This site on the Pseudomonas sporulation protein asks a binder to satisfy two kinds of chemistry at once. Exposed aromatic and aliphatic side chains offer nonpolar surface to cover, but among them lie basic residues, hydroxyls and backbone groups that need polar partners once water is displaced.

Target sequence: MRKLMMVMAMLTLAGCGTAFEKAHEAVSQLLENPKTARFTNVRTTDQGNYCGQVKGKDAQGVYGPYRSYAAIPHGDRFEVVIDKDGNDPRVREVCGSAEELLPAVDAAEPGQRWEVRIVSGRNMGSVTDMAARLVENGFVASFVQRDGQTIVYLGPFDSKAEADKERARLMGSRGIESVVMPFSEADKP

The starting design is a 64-residue minibinder that meets the target with two helices: SPYENMLKILEQYYDDFAAMLKAAEAKFEADPGNEEAQIDIFNYKHQMEDIKDLYELIEKKMAQ

The predicted pose of the binder on its target:
């Protein structure tokens, strides 16, 4: 009984509630600190699976990045998986791959300013998570709404060379992908 | 400042999610079997907490 309620337990006998509530309690129990679980982009599949992203605090009280998860019904319980490496075959099979916003490459114009566009997911949880990582690492980021999406960028910079240099500094963090592209002056605050 | 602009945008996002949350809660109250509304409530509440956390982080950085 007590062992079934320990951290490694899936859905427990004490786990009352809807299928949704049971599934997400089970996902939370996979985290180091289940009570800190935070979710984003939660959705269902046609087969009744739950998909989304989840994060939790480590032992130092710091949130890790959002990771994709799947919760797959098996009778009265759920098989739950968190994608630790970004390429878990079970999560990808059930939920598909996350899409990232990638900007188009543009030609430069005279007087053109430049931005370092941050590659992030399309949902607000991914955008805010990326922005928090930038701020924590001492970068000054801006964001703007464009075509119903939130975009995170550094700059604008007066030259491509300045933007390239900043991108290179950003690439020193393995978790922060970016693209140098022309800055649209219409997106100024 | 870029930080002040970020805070202003985050305030707007928070308010937008709060309005969507209120609408989803009304749907769920009218039909507690509406799983779509249940999921929306869950997503919006968690997104609002993420926005709050980022807001507080930026405020802390501005105070340094």

All structures and binding effects described here are computed predictions, and none is an experimental finding.

## Candidate 1: positions 42 and 49

The binder's second helix is mutated from phenylalanine 42 to tryptophan and from glutamate 49 to arginine. Phe42 rests among target Phe20, His24, Phe39 and Val42, while Glu49 lies against target Arg38. Relative to the starting design, the pair is predicted to disfavor complex formation and is dropped. No reliable bound structure emerges, so explanations are tentative: the indole may be too large, or the new arginine may repel target Arg38.

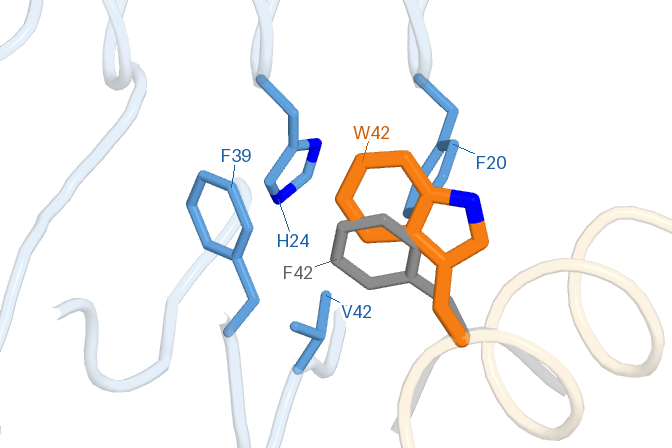
Phenylalanine 42 to tryptophan, with the old side chain in gray, the new one in orange, and target Phe20, His24, Phe39 and Val42 in blue. Each close-up shows one of several predicted models, with close polar atoms joined by dashes; the discussion ignores those that don't recur across predictions.

## Candidate 2: positions 46 and 50

Histidine 46 to leucine and aspartate 50 to glutamine are evaluated together. His46 touches target Arg38 and hydrogen-bonds to the backbone of target Phe39. Asp50 forms salt bridges with target Arg38 and Lys55 and a hydrogen bond with target Tyr66. The result is a far looser predicted binder than the starting design. Its placement is uncertain, but leucine's side chain cannot hydrogen-bond and glutamine lacks the charge for salt bridges, so either loss could contribute.

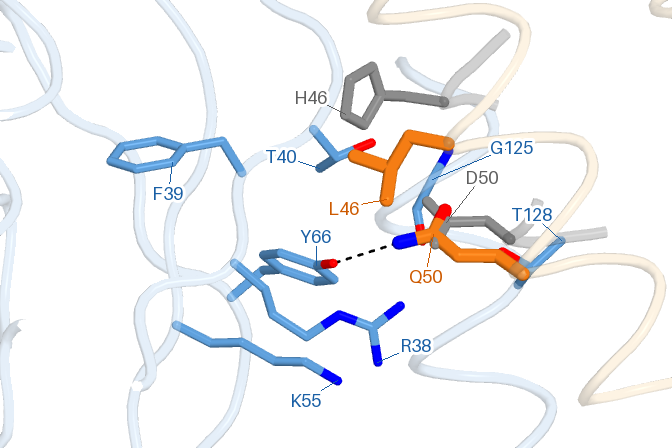
Aspartate 50 to glutamine and histidine 46 to leucine, with target Arg38, Phe39, Lys55 and Tyr66.

## Candidate 3: positions 9 and 47

Modeled here are isoleucine 9 to methionine and glutamine 47 to phenylalanine. Ile9, in the first helix, contacts target Phe143, whereas Gln47 only grazes target Thr40, Met124 and Gly125. The pair appears to impair predicted binding relative to the start. Met9 adds target Ser142, and Phe47 reaches target Met124 and Thr128. Binder Tyr13, however, loses its contact with target Met124 and its hydrogen bond to target Thr150, suggesting that new packing displaces existing interactions.

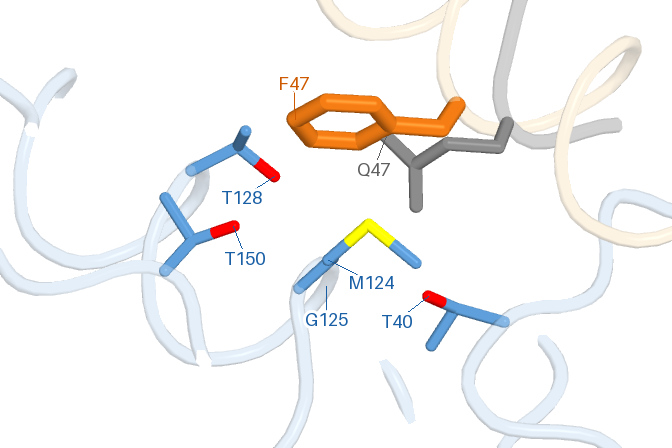
Glutamine 47 to phenylalanine, with target Thr40, Met124, Gly125, Thr128 and Thr150.

## Candidate 4: positions 42 and 46

Phenylalanine 42 to tyrosine and histidine 46 to valine replace rings that both touch target Phe39. In their presence, computed binding is diminished, and the starting design stands. Tyr42 gains a hydrogen bond to the target Phe39 backbone but loses target His24. Val46 keeps packing there without histidine's backbone bond. Moving that bond to another residue may not repay the altered fit.

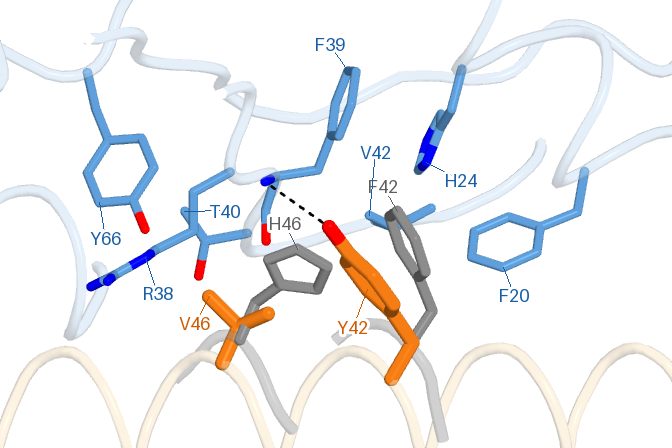
Phenylalanine 42 to tyrosine and histidine 46 to valine, with target Phe20, His24, Arg38, Phe39 and Val42.

## Candidate 5: positions 3 and 13

Tyrosine 3 to isoleucine and tyrosine 13 to glutamine both alter the first helix. Tyr3 touches target Val140, and Tyr13 lies against target Met124 while hydrogen-bonding to target Gln145 and Thr150. With both mutations in place, predicted binding rises sharply, making this the best design so far. Ile3 has no lasting target contact, while Gln13 keeps the hydrogen bonds. A smaller polar residue may serve those partners with less crowding, although neither mutation is tested alone.

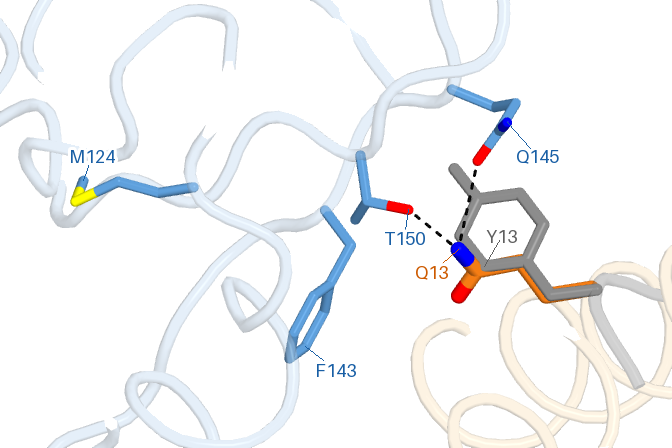
Tyrosine 13 to glutamine, with target Met124, Phe143, Gln145 and Thr150.

## Candidate 6: positions 12 and 49

Glutamine 12 to glutamate changes a residue without a stable target contact, and glutamate 49 to alanine shortens one that lies against target Arg38. Relative to candidate 5, predicted complex formation seems essentially unaffected, and the pair is not kept. Glu12 stays off the target and Ala49 still touches target Arg38, suggesting that the charge at binder position 49 is dispensable.

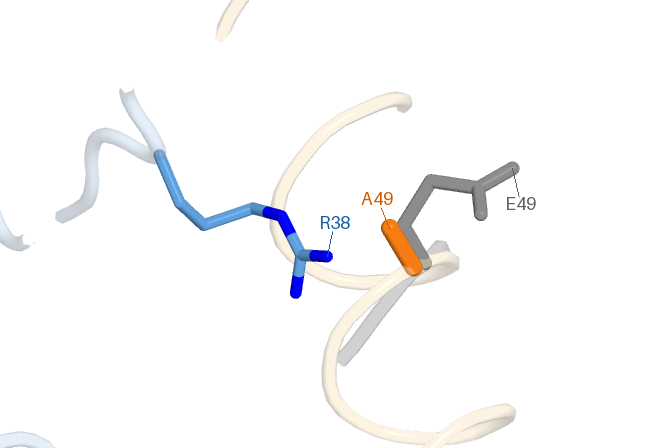
Glutamate 49 to alanine, with target Arg38.

## Candidate 7: positions 38 and 39

Under evaluation are glutamine 38 to lysine and isoleucine 39 to glutamate. Gln38 hydrogen-bonds to target Thr18 and touches target Phe20, while Ile39 covers target Phe20 and Val42. The resulting design is predicted to bind far more loosely than candidate 5. The binder shifts: Glu39 finds target Thr44 and Arg122, Lys38 lacks the bond to target Thr18, and binder Met6 and Ile9 leave target Phe143. A charge probably suits the nonpolar patch poorly, even when it finds a salt bridge elsewhere.

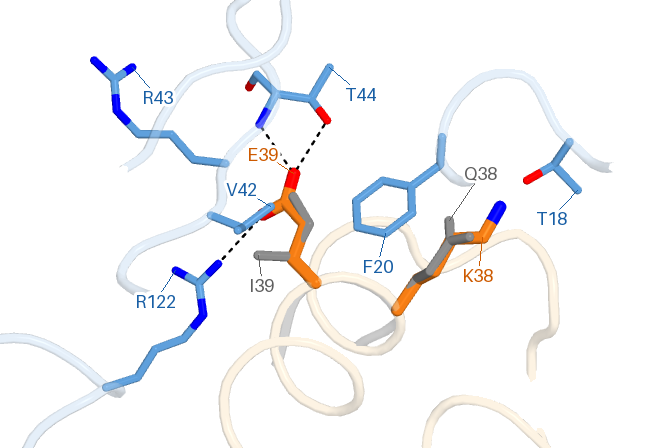
Isoleucine 39 to glutamate and glutamine 38 to lysine, with the old binder laid onto the new pose beside target Thr18, Phe20, Val42, Thr44 and Arg122.

## Candidate 8: positions 43 and 50

This candidate combines asparagine 43 to threonine with aspartate 50 to isoleucine. Asn43 hydrogen-bonds to the target backbone at Asn41 and Val42, and Asp50 engages target Arg38, Lys55 and Tyr66. As modeled, the pair greatly impairs binding compared with candidate 5. The complex cannot be placed with confidence. Threonine may be too short to reach the backbone, and isoleucine cannot balance the basic residues.

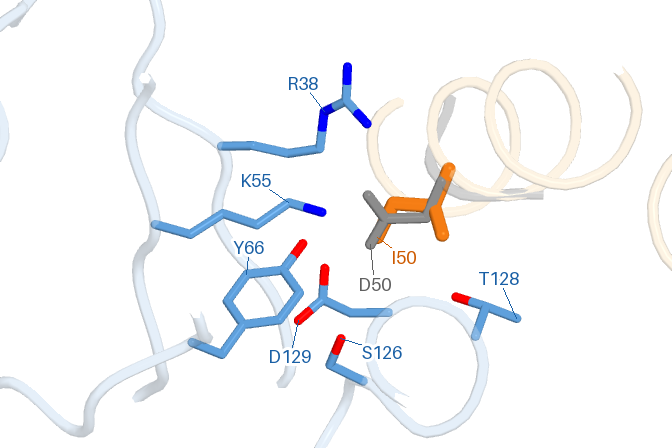
Aspartate 50 to isoleucine, laid onto the earlier design's pose, with target Arg38, Lys55, Tyr66 and Thr128.

## Candidate 9: positions 39 and 57

Isoleucine 39 to asparagine accompanies leucine 57 to phenylalanine. Ile39 sits on target Phe20 and Val42, and Leu57 on a target helix at Ala132, Val135 and Glu136. In the presence of these mutations, predicted binding is much diminished from candidate 5. Asn39 hydrogen-bonds to target Thr44 but leaves target Phe20, Phe57 only brushes target Glu136, and binder Glu35 loses target Tyr50. Lost nonpolar packing at either position is a plausible cause.

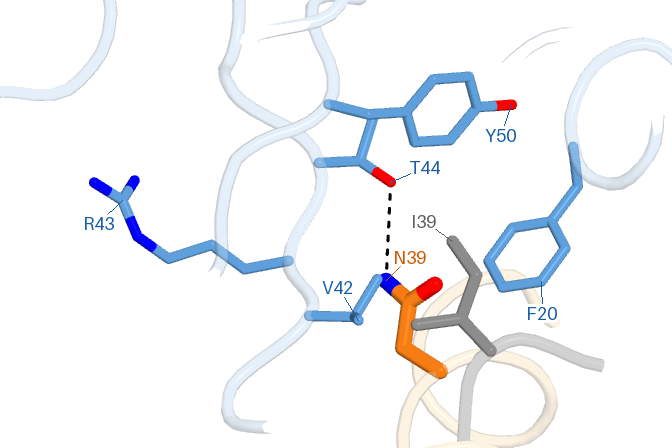
Isoleucine 39 to asparagine, with target Phe20, Val42, Thr44 and Tyr50.

## Candidate 10: positions 39 and 53

Isoleucine 39 to valine trims the residue on target Phe20 and Val42, and aspartate 53 to glutamate lengthens a salt-bridge partner of target Arg38. With these in place, computed binding falls far below that of candidate 5. Both residues keep their partners, although binder Met6 loses target Ala141 and binder Ile58 loses target Val135. These contacts do not readily explain so large an effect.

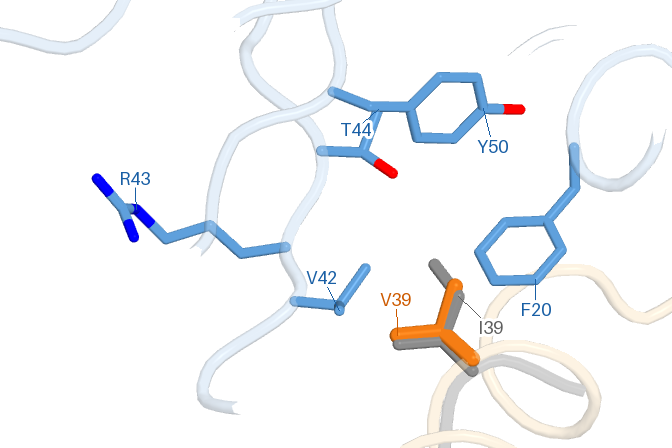
Isoleucine 39 to valine, with target Phe20, Val42, Thr44 and Tyr50.

## Candidate 11: positions 35 and 42

The mutations are glutamate 35 to isoleucine and phenylalanine 42 to leucine. Glu35 hydrogen-bonds to target Tyr50, and Phe42 contacts target Phe20, His24, Phe39 and Val42. Relative to the best design so far, they are predicted to strongly disfavor complex formation. Ile35 scarcely reaches the target, and Leu42 retains only target Phe20 and Phe39. The missing hydrogen bond and the reduced coverage may both matter.

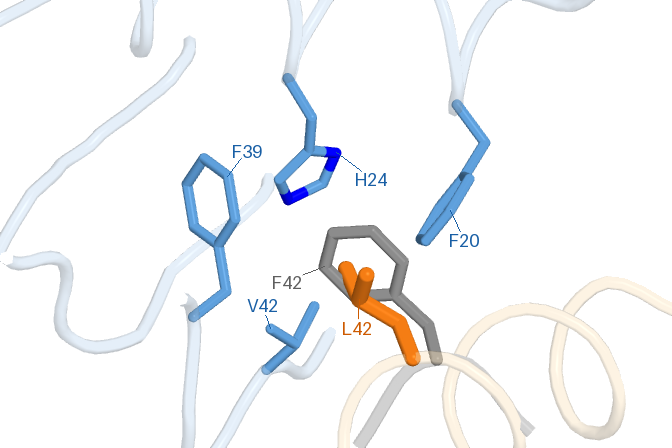
Phenylalanine 42 to leucine, with target Phe20, His24, Phe39 and Val42.

## Candidate 12: positions 38 and 49

Glutamine 38 to glutamate is evaluated with glutamate 49 to alanine. Gln38 contacts target Thr18 and Phe20, and Glu49 contacts target Arg38. The result is a tighter predicted binder than candidate 5, and both mutations are carried forward. Glu38 keeps the hydrogen bond to target Thr18 and now also packs against it, despite the nearby negative charge of target Glu21. Ala49 still touches target Arg38, and binder Asp50 regains packing there. Because Ala49 also appears in the neutral candidate 6, Glu38 is the likelier contributor, perhaps as a stronger hydrogen-bond acceptor, but it is not isolated.

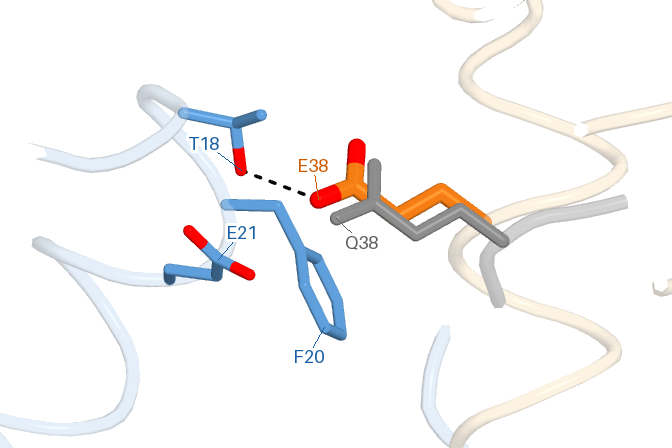
Glutamine 38 to glutamate, with target Thr18, Phe20 and Glu21.

## Candidate 13: positions 13 and 38

Modeled in this case are glutamine 13 to phenylalanine and glutamate 38 to histidine, replacing hydrogen-bond partners of target Thr150 and Thr18, respectively. They appear to impair predicted binding severely against candidate 12. Phe13 touches target Met124, Gln145 and Thr150, and His38 touches target Phe20 and Glu21, but neither hydrogen bond survives. Ring packing seems a poor substitute for these polar contacts.

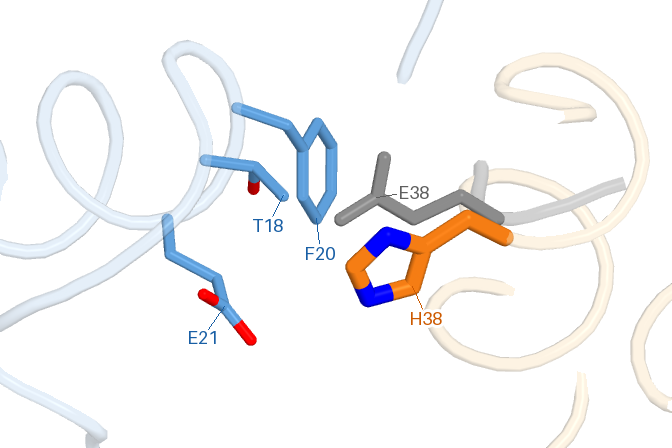
Glutamate 38 to histidine, with target Thr18, Phe20 and Glu21.

## Candidate 14: positions 42 and 50

Phenylalanine 42 to arginine changes the residue facing target Phe20, His24, Phe39 and Val42, and aspartate 50 to valine changes the partner of target Arg38, Lys55 and Tyr66. In their presence, computed binding is greatly diminished from candidate 12. No dependable bound arrangement is found. The likely difficulty is a charge facing aromatic surface, a hydrocarbon facing basic residues, or both.

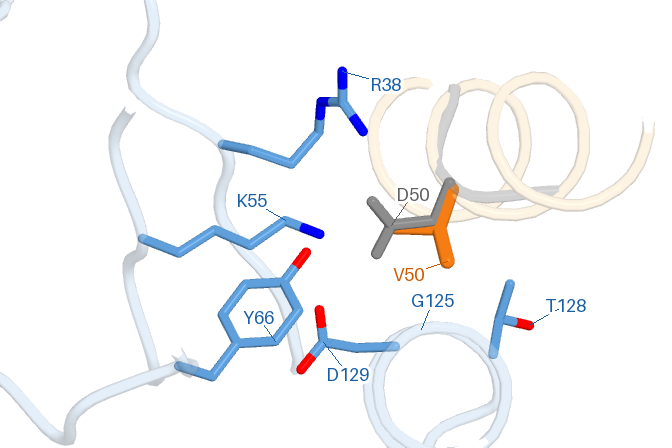
Aspartate 50 to valine, laid onto the earlier design's pose, with target Arg38, Lys55, Tyr66 and Thr128.

## Candidate 15: positions 38 and 57

Glutamate 38 to threonine is paired with leucine 57 to tyrosine. Glu38 engages target Thr18 and Phe20, and Leu57 rests on target Ala132, Val135 and Glu136. With the pair in place, predicted binding falls below that of candidate 12. Thr38 keeps only target Phe20, and Tyr57 loses target Ala132. Threonine may be too short for the hydrogen bond, and the ring may fit the target helix poorly, as in candidate 9.

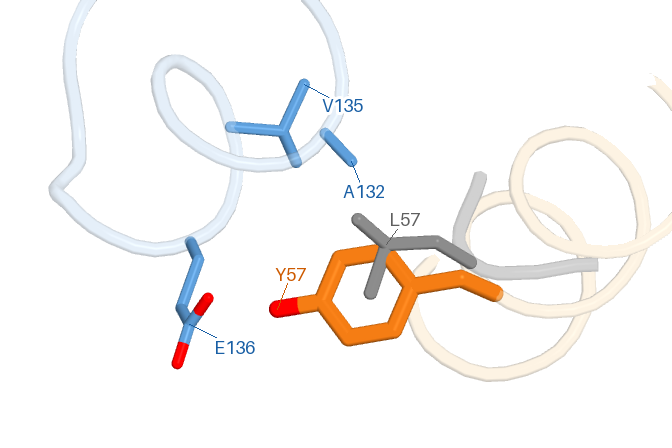
Leucine 57 to tyrosine, with target Ala132, Val135 and Glu136.

## What the predictions favor

Candidate 12 is the best design overall and is predicted to bind far better than the start. It carries tyrosine 3 to isoleucine, tyrosine 13 to glutamine, glutamine 38 to glutamate and glutamate 49 to alanine.

Final sequence: SPIENMLKILEQQYDDFAAMLKAAEAKFEADPGNEEAEIDIFNYKHQMADIKDLYELIEKKMAQ

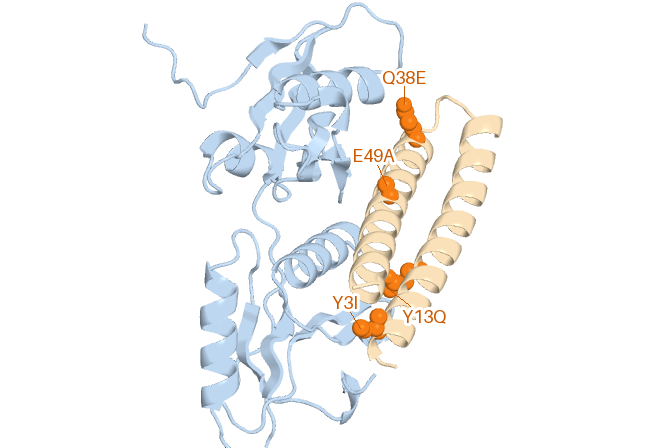
The final complex, with the target in pale blue, the binder in pale orange and the side chains that differ from the start as orange spheres.

Because every candidate changes two residues, preferences at single positions remain inferences. The binder's second helix carries most of the interface. There the predictions favor Ile39 and Phe42 against the nonpolar patch around target Phe20 and Val42, and aliphatic Leu57, beside the unvaried Leu54, against the helix bearing target Ala132. They also favor the short acids Asp50 and Asp53 at target Arg38, hydrogen bonds from Asn43 and His46 to the target backbone, and Glu35 and Glu38 as partners for target Tyr50 and Thr18. Alanine suffices at binder position 49.

On the first helix, the predictions favor keeping Met6 and Ile9 on target Phe143 and placing glutamine at position 13, near target Thr150. They disfavor designs that neutralize binder Asp50, make position 39 polar or shorter, replace Phe42, put an aromatic ring at position 57, or trade existing hydrogen bonds for extra bulk.